The target is a YecA family protein from Pseudoteredinibacter.

Target sequence: MSQLLSFDEYCDFFAPIGALNSPAELHGMLCGQLSGGARPGLAKWQQMALVFLDLVDLDDKLISAELRQAIAEMYSNTLLALEDEAMGFSLVLPDEDTEMSQRLQALSQWCHGFLTGFGSSGLSGEQSFSPESAEALRDFAAIVQIGTDEDDSEQSESDLFEVCEYVRLAAVNLFLEFSPPSGEGKKQPGIVH

Starting nanobody, numbered sequentially along the chain: EVQLVESGGGLVQPGGSLRLSCAASGVTRRIYTGGWFRQAPGKGREFVATHERLLSLERTNYADSVKGRFTISRDNAGNSVYLQMNSLRAEDTAVYYCLFDTGIFGRRSEEYQYWGQGTQVTVSS

Co-folded model of the target and the binder:
Amino acid sequence: MSQLLSFDEYCDFFAPIGALNSPAELHGMLCGQLSGGARPGLAKWQQMALVFLDLVDLDDKLISAELRQAIAEMYSNTLLALEDEAMGFSLVLPDEDTEMSQRLQALSQWCHGFLTGFGSSGLSGEQSFSPESAEALRDFAAIVQIGTDEDDSEQSESDLFEVCEYVRLAAVNLFLEFSPPSGEGKKQPGIVH
Amino acid sequence: EVQLVESGGGLVQPGGSLRLSCAASGVTRRIYTGGWFRQAPGKGREFVATHERLLSLERTNYADSVKGRFTISRDNAGNSVYLQMNSLRAEDTAVYYCLFDTGIFGRRSEEYQYWGQGTQVTVSS
Repeated sequence: MSQLLSFDEYCDFFAPIGALNSPAELHGMLCGQLSGGARPGLAKWQQMALVFLDLVDLDDKLISAELRQAIAEMYSNTLLALEDEAMGFSLVLPDEDTEMSQRLQALSQWCHGFLTGFGSSGLSGEQSFSPESAEALRDFAAIVQIGTDEDDSEQSESDLFEVCEYVRLAAVNLFLEFSPPSGEGKKQPGIVH
Repeated sequence: EVQLVESGGGLVQPGGSLRLSCAASGVTRRIYTGGWFRQAPGKGREFVATHERLLSLERTNYADSVKGRFTISRDNAGNSVYLQMNSLRAEDTAVYYCLFDTGIFGRRSEEYQYWGQGTQVTVSS
């Protein structure tokens, strides 16, 4: 059973070939698209990801089959986790051993990606949202502006954990509000078997 | 036990200014929200202003009726909240209640965790 890769595992694919944007921002963008109800096909998603990472101008030989598969599996694993409450949805963010400044930057990037993906998913800004969903989007916009020069105190660590959990749950709730119930025989992109 | 102490209310002429203060004691967690509601005689509680702070994030919210006249602020520790009220009008007459909340991103109605007992502000000629 495939699993979502860690932030560092995605970095191992993206950094050596000069990807412009982080795995956190890419995952946020995917989650925003899916939460807004967009379901691009696998080839379209892979193209969207390469554009987002600024990799479309590279020689196709530099973009390995393993990287293309990792991008495809990000889509399928993320959609599975959002659709199945028992699977546990997680954000692609650096682990707790990473410096506070880098974790804050990644969270800001994830929220920025989410707003970008959500805004381009086919919903308008005049869409009628629940008060909870409207607040979540405003909170994501605030988190985009979060500074990275925090101390690494126990309070700052506890605060960051709470924000990440809030963002995770808010993303799931946005997904549930704007997506139909799963399980109506719909096939997920990226499943070849 | 958490206790909130308001001060700074009083009688003032229209166009005048007052500064309200509220200090929390006994809070062991970070205070995310500090704020003010008010209640005029015979009316329900009305939102005035909140100040939210978490990590480097700071966000202020004001009722439309007070924007540009009132300024909310907090001390560095975040255990006190202040409301600078300028250009006061008769309709600002109310009991002002301070509030604090430790839950992040909690805008969920008037059910904040901690409330003061209120301080009277009267704007009269």

Every structure and binding effect described here, however plausible, is computed rather than measured.

The first mutant combines Arg30Phe in CDR1 with Ser56Asn in CDR2. Arg30 forms salt bridges with the target's Asp159 and Glu162, while Ser56 hydrogen-bonds to the target's Gly147 backbone and, through its own backbone, to Glu150. The mutant's predicted affinity, set against the starting design, comes out far behind. No reliable binding mode emerges. Removing a positive charge from an acidic patch probably hurts, though the mutations cannot be judged separately.

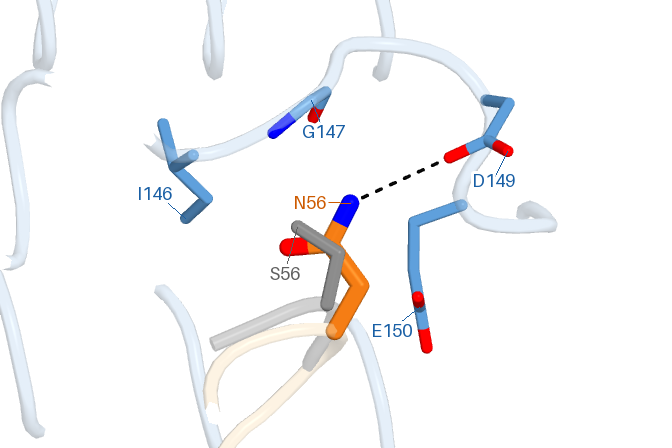
Ser56Asn near the target's Gly147 and Glu150, with the old side chain gray, the new one orange and target residues blue. Here and below, any dashes link polar atoms that lie close in one sampled model; the text follows the consensus of the predictions, so the two can differ.

Arg59Tyr replaces a CDR2 arginine that pairs with the target's Asp139. In comparison to the working design, still the starting sequence, this binder shows a large predicted loss of affinity. The model cannot place it with confidence. Tyrosine is neutral, so the missing charge pairing is the likely cause.

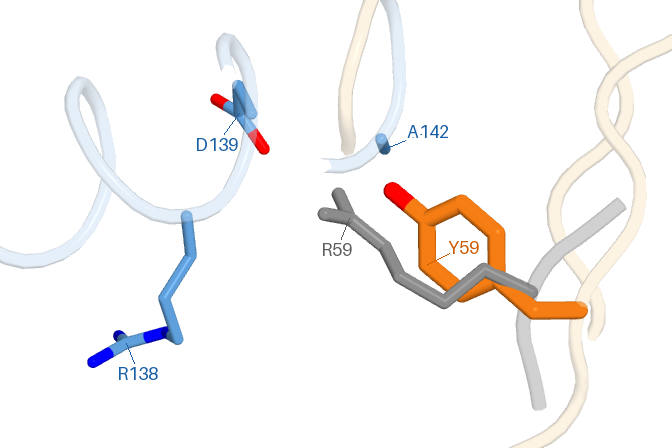
Arg59Tyr beside the target's Arg138, Asp139 and Ala142.

Ser56Tyr changes the serine bonded to the target's Gly147 and Glu150, and Ile104Ser changes a CDR3 residue resting against the target's Glu162, Val163 and Tyr166. Introduce the pair and what you get is a predicted decline in binding. The nanobody shifts: Tyr56 lies against Ile146 without the serine's hydrogen bonds, and Ser104 only grazes Glu162. The binder's Arg30, Tyr32 and Leu54 gain contacts, but Leu55, Leu57 and Phe105 each give up some packing, apparently a poor exchange.

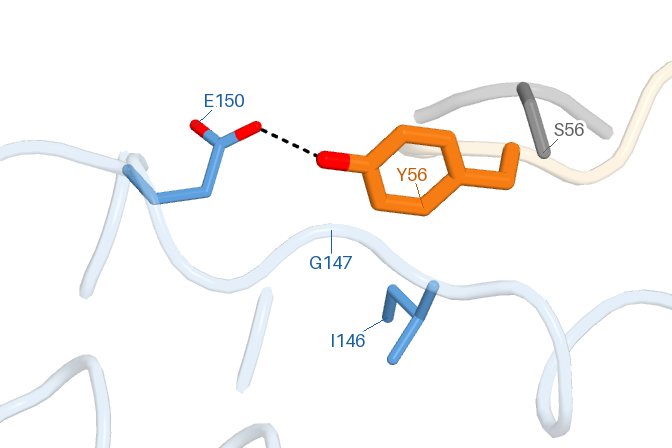
Ser56Tyr near the target's Ile146, Gly147 and Glu150, with the old binder overlaid on the new pose.

Leu55Gly and Leu57Ile both fall in CDR2. Leu55 nestles among the target's Ile146, Glu150, Ser156 and Asp159, and Leu57 covers its Ile143 and Ile146. With these mutations in place, the binder is predicted to underperform the working design by a wide margin. Its position on the target becomes uncertain. Glycine removes a well-packed side chain and loosens the loop, which could explain this, although isoleucine's different branching may contribute.

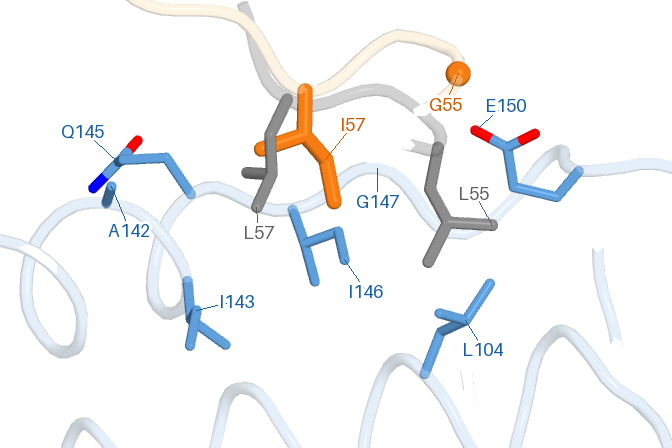
Leu55Gly and Leu57Ile near the target's Ile143, Ile146 and Glu150, with the mutant overlaid on the earlier pose.

Leu54Ile alters a CDR2 side chain that touches the target's Asp159 and Val163. Its predicted binding outlook is positive, and it becomes the working design. Ile54 keeps Val163 and leaves Asp159, while the binder's Arg30 gains a hydrogen bond to Gln155 and Leu55 reaches Leu160. Moving the branch point while staying hydrophobic seems to let neighboring residues settle more closely onto the target.

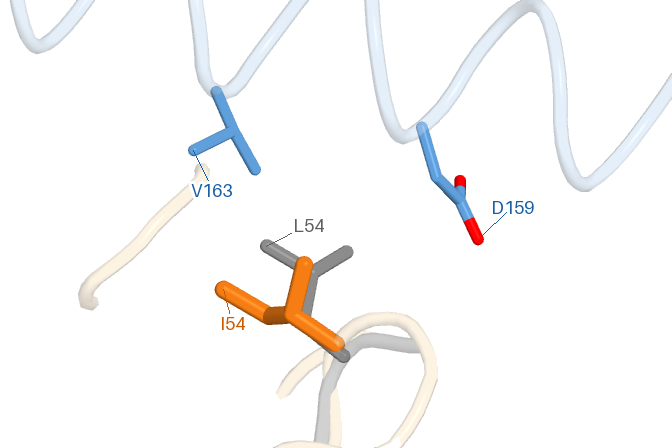
Leu54Ile beside the target's Asp159 and Val163.

The next mutant pairs Ser56Pro with Arg107Tyr. Ser56 still bonds to the target's Gly147 and Glu150, and Arg107, in CDR3, now forms salt bridges with its Glu135 and Asp139. The computed affinity falls far short of the working design's. No dependable complex is found. Proline has neither a hydroxyl nor a backbone NH to donate, and tyrosine lacks arginine's charge, so either could be responsible.

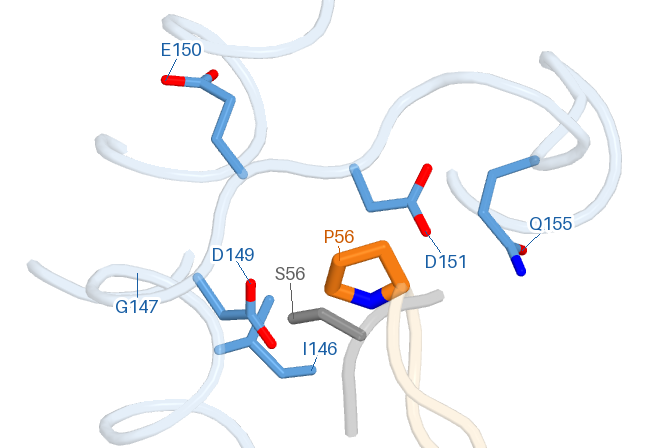
Ser56Pro near the target's Ile146, Gly147 and Glu150.

Ser56Arg changes only the serine that bonds to the target's Gly147 and Glu150. Compared with the working design, this binder shows a steep drop in predicted affinity. Arg56 forms salt bridges with the target's Asp149 and Glu150, leans on Glu150 and keeps the backbone bond to it, but the Gly147 bond is gone. This suggests that serine's short hydrogen bond to the target loop is worth more than added charge pairs, which water weakens when they are exposed.

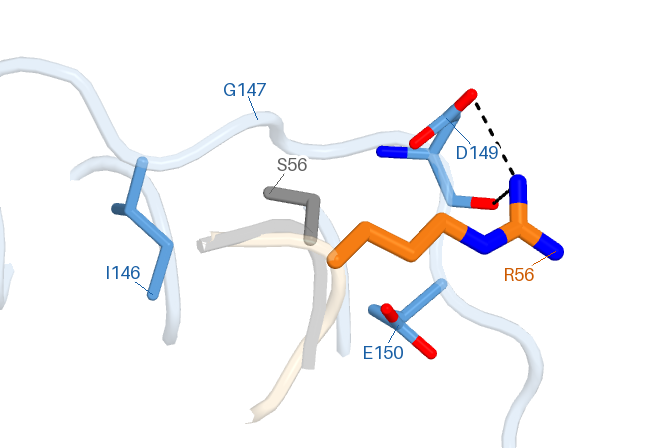
Ser56Arg beside the target's Gly147, Asp149 and Glu150.

Ser56Val comes together with Phe105Met. The serine holds the target's Gly147 and Glu150, and the CDR3 phenylalanine lies against its Asp139, Ile143 and Tyr166. Introduce these and the result is a sharp decline in predicted binding. The model settles on no convincing arrangement. Valine has no hydroxyl and methionine trades a rigid ring for a flexible chain, so both may play a part.

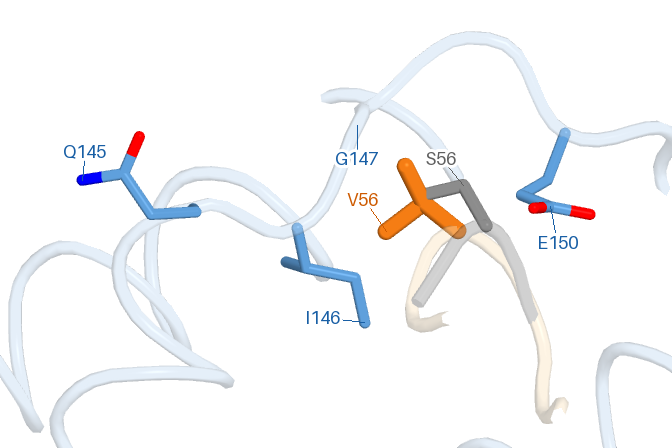
Ser56Val near the target's Ile146, Gly147 and Glu150, with the mutant overlaid on the earlier pose.

Ile54Val shortens the side chain on the target's Val163, and Phe105Ala removes the ring that meets its Asp139, Ile143 and Tyr166. With both in place, the binder is expected to underperform the working design. Val54 touches Asp159 and Val163, but Ala105 only brushes Tyr166. The binder's Arg59 gains a salt bridge to Glu135 while nearing the like-charged Arg138, and its Glu52 approaches Glu135. Lost ring packing and these repulsions are plausible costs, though neither mutation is isolated.

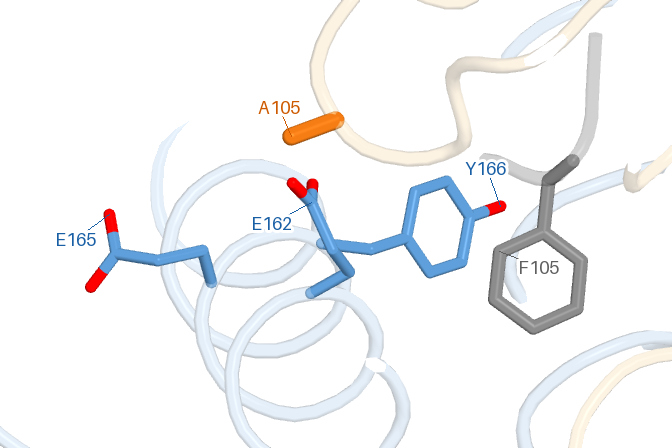
Phe105Ala near the target's Glu162, Glu165 and Tyr166, with the old binder overlaid on the new pose.

Ile104Pro and Ser109Thr both sit in CDR3. Ile104 contacts the target's Glu162, Val163 and Tyr166, whereas Ser109 has no lasting partner. The predicted outlook for binding is favorable, and both mutations join Leu54Ile in the working design. Pro104 touches only Glu162, and Thr109 stays clear of the target. The binder's Tyr32 now meets Glu162, while Arg30 loses its hydrogen bond to Gln155. These contacts do not explain the gain; proline may stiffen the loop helpfully, but threonine could also contribute.

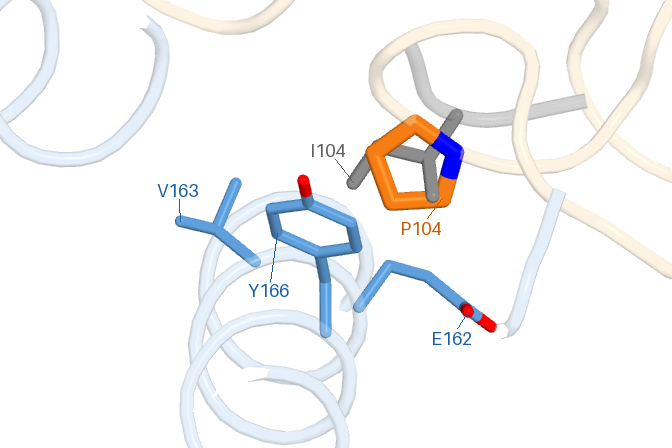
Ile104Pro beside the target's Glu162, Val163 and Tyr166.

Glu52Asp in CDR2 and Glu110Gly in CDR3 change residues that make no persistent contact with the target. The mutant's predicted affinity, set against the working design, comes out ahead, and both mutations are carried forward. Neither new residue engages the target, but CDR3 rearranges. Pro104 moves from the target's Glu162 to Tyr166, and Arg108 gives up a salt bridge with Glu162 to lie against Glu135 and hydrogen-bond to it through the backbone. The benefit is presumably indirect, from altered loop shape or less negative charge near an acidic surface.

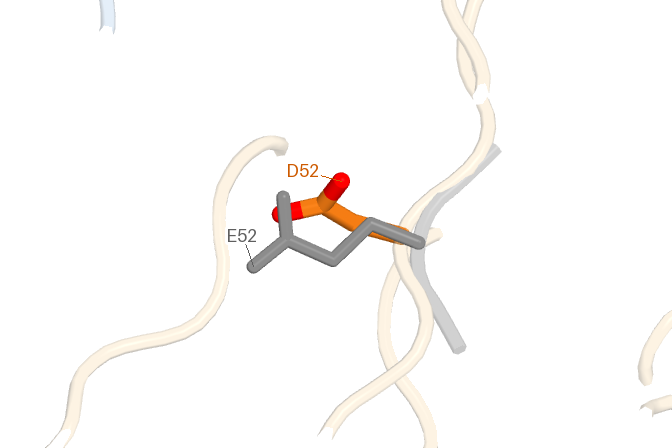
Glu52Asp, with no target residue close enough to be drawn.

Arg30Lys is combined with Leu55His. Arg30 now rests on the target's Gln155 and pairs with Asp159, while Leu55 fits among the target's Ile146, Glu150, Ser156, Asp159 and Leu160. In comparison to the working design, the binder shows a large computed loss of affinity. No trustworthy placement results. Lysine at least preserves the charge, so a polar ring in leucine's partly hydrophobic niche is the likelier culprit, though this pair cannot establish that.

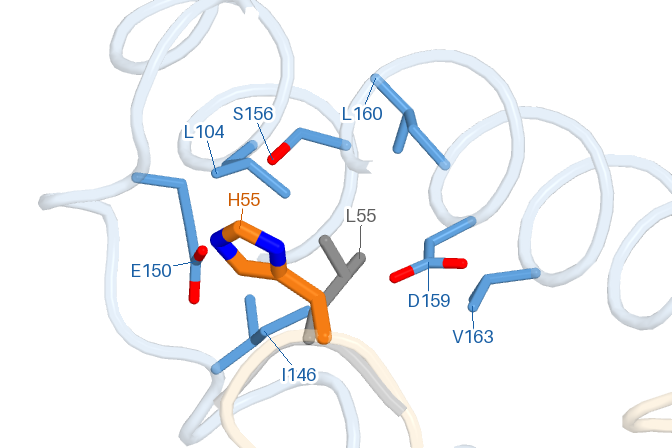
Leu55His among the target's Ile146, Glu150, Asp159 and Leu160, with the mutant overlaid on the earlier pose.

Pro104Met and Arg108Asn return to CDR3. Pro104 touches the target's Tyr166, and Arg108 engages its Glu135 while sitting near the like-charged Arg138. Introduce them and what you get is a major decline in predicted binding. Met104 reaches Val163 and Tyr166, but Asn108 makes only glancing contact with Glu135 and Tyr166. The binder's Phe105 leaves Asp139 and Ile143 for Leu169, and Arg107 loses its packing on Tyr166. Disturbance across the loop seems to outweigh methionine's extra reach.

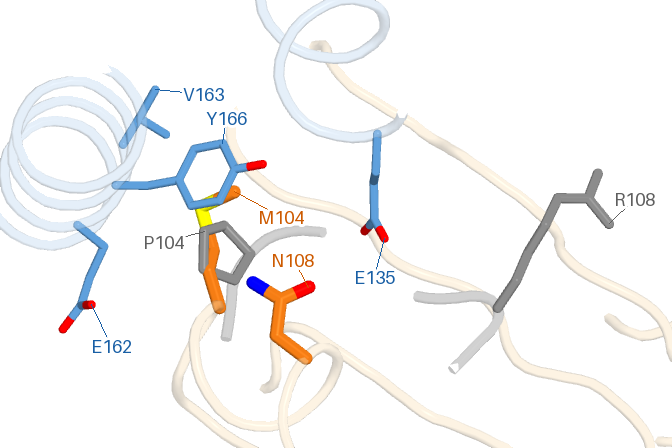
Pro104Met and Arg108Asn near the target's Glu135, Val163 and Tyr166.

Leu55Thr changes only the leucine enclosed by the target's Ile146, Glu150, Ser156, Asp159 and Leu160. With it in place, the binder is predicted to fall far below the working design. The model finds no secure way to dock it. Threonine is shorter and more polar, and together with the glycine and histidine mutants it suggests that this niche needs leucine's nonpolar bulk.

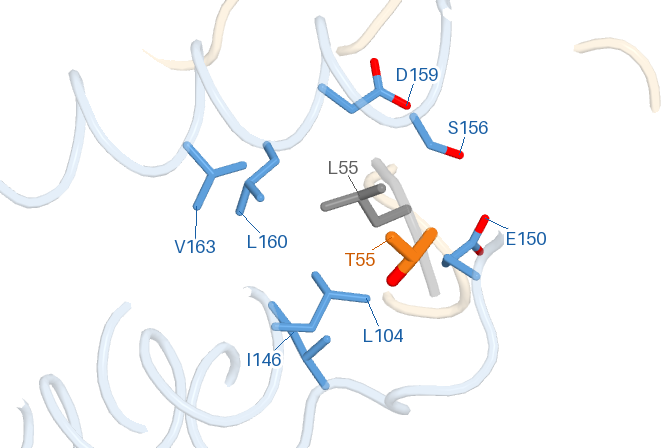
Leu55Thr among the target's Ile146, Ser156, Asp159 and Leu160.

Arg59Tyr appears again, now with Arg108Lys. Arg59 pairs with the target's Asp139, and Arg108 lies along its Glu135. The predicted binding outlook is strongly negative. Tyr59 hydrogen-bonds to Asp139 and touches Ala142, Lys108 has no stable contact, and the binder's Pro104 regains Glu162. As with Arg59Tyr alone, a neutral side chain appears unable to replace the salt bridge, and losing Arg108's hold may add to the cost.

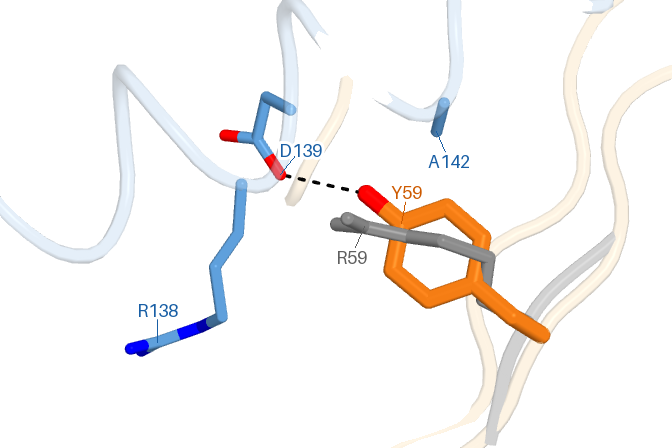
Arg59Tyr beside the target's Arg138, Asp139 and Ala142.

The best design overall carries Glu52Asp, Leu54Ile, Ile104Pro, Ser109Thr and Glu110Gly. It is predicted to bind far better than the starting nanobody, and its interface is modelled with confidence.

Final sequence: EVQLVESGGGLVQPGGSLRLSCAASGVTRRIYTGGWFRQAPGKGREFVATHDRILSLERTNYADSVKGRFTISRDNAGNSVYLQMNSLRAEDTAVYYCLFDTGPFGRRTGEYQYWGQGTQVTVSS

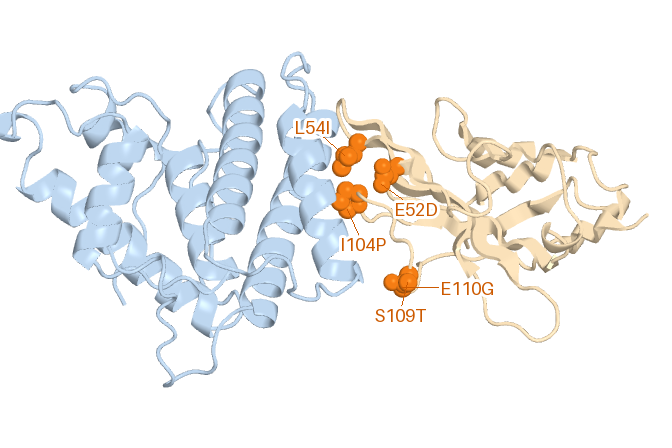
The whole final complex, with the target pale blue, the binder pale orange and side chains that differ from the start as orange spheres.

For this target, the predictions favor a binder that covers a hydrophobic patch and meets the surrounding acidic residues with arginines. The binder's Arg29 pairs with the target's Glu162, Arg30 with Asp159, Arg59 with Asp139, and Arg107 with Glu135 and Asp139. Arg108 also holds Glu135, and Tyr32 hydrogen-bonds to Asp159. Of these binder positions, only 59 is tested alone.

For packing, the predictions favor isoleucine at binder position 54 against the target's Val163, leucine at 55 between Ile146 and Leu160, leucine at 57 over Ile143 and Ile146, and phenylalanine at 105 against Ile143 and Tyr166. Position 56 does best with a small serine that bonds to the target's Gly147 backbone. Proline at 104 with threonine at 109, and aspartate at 52 with glycine at 110, are favored as pairs, probably through indirect effects.

The predictions argue against replacing the binder's Ser56, even to gain salt bridges, putting a small or polar residue at 55, neutralizing the interface arginines, or displacing Phe105.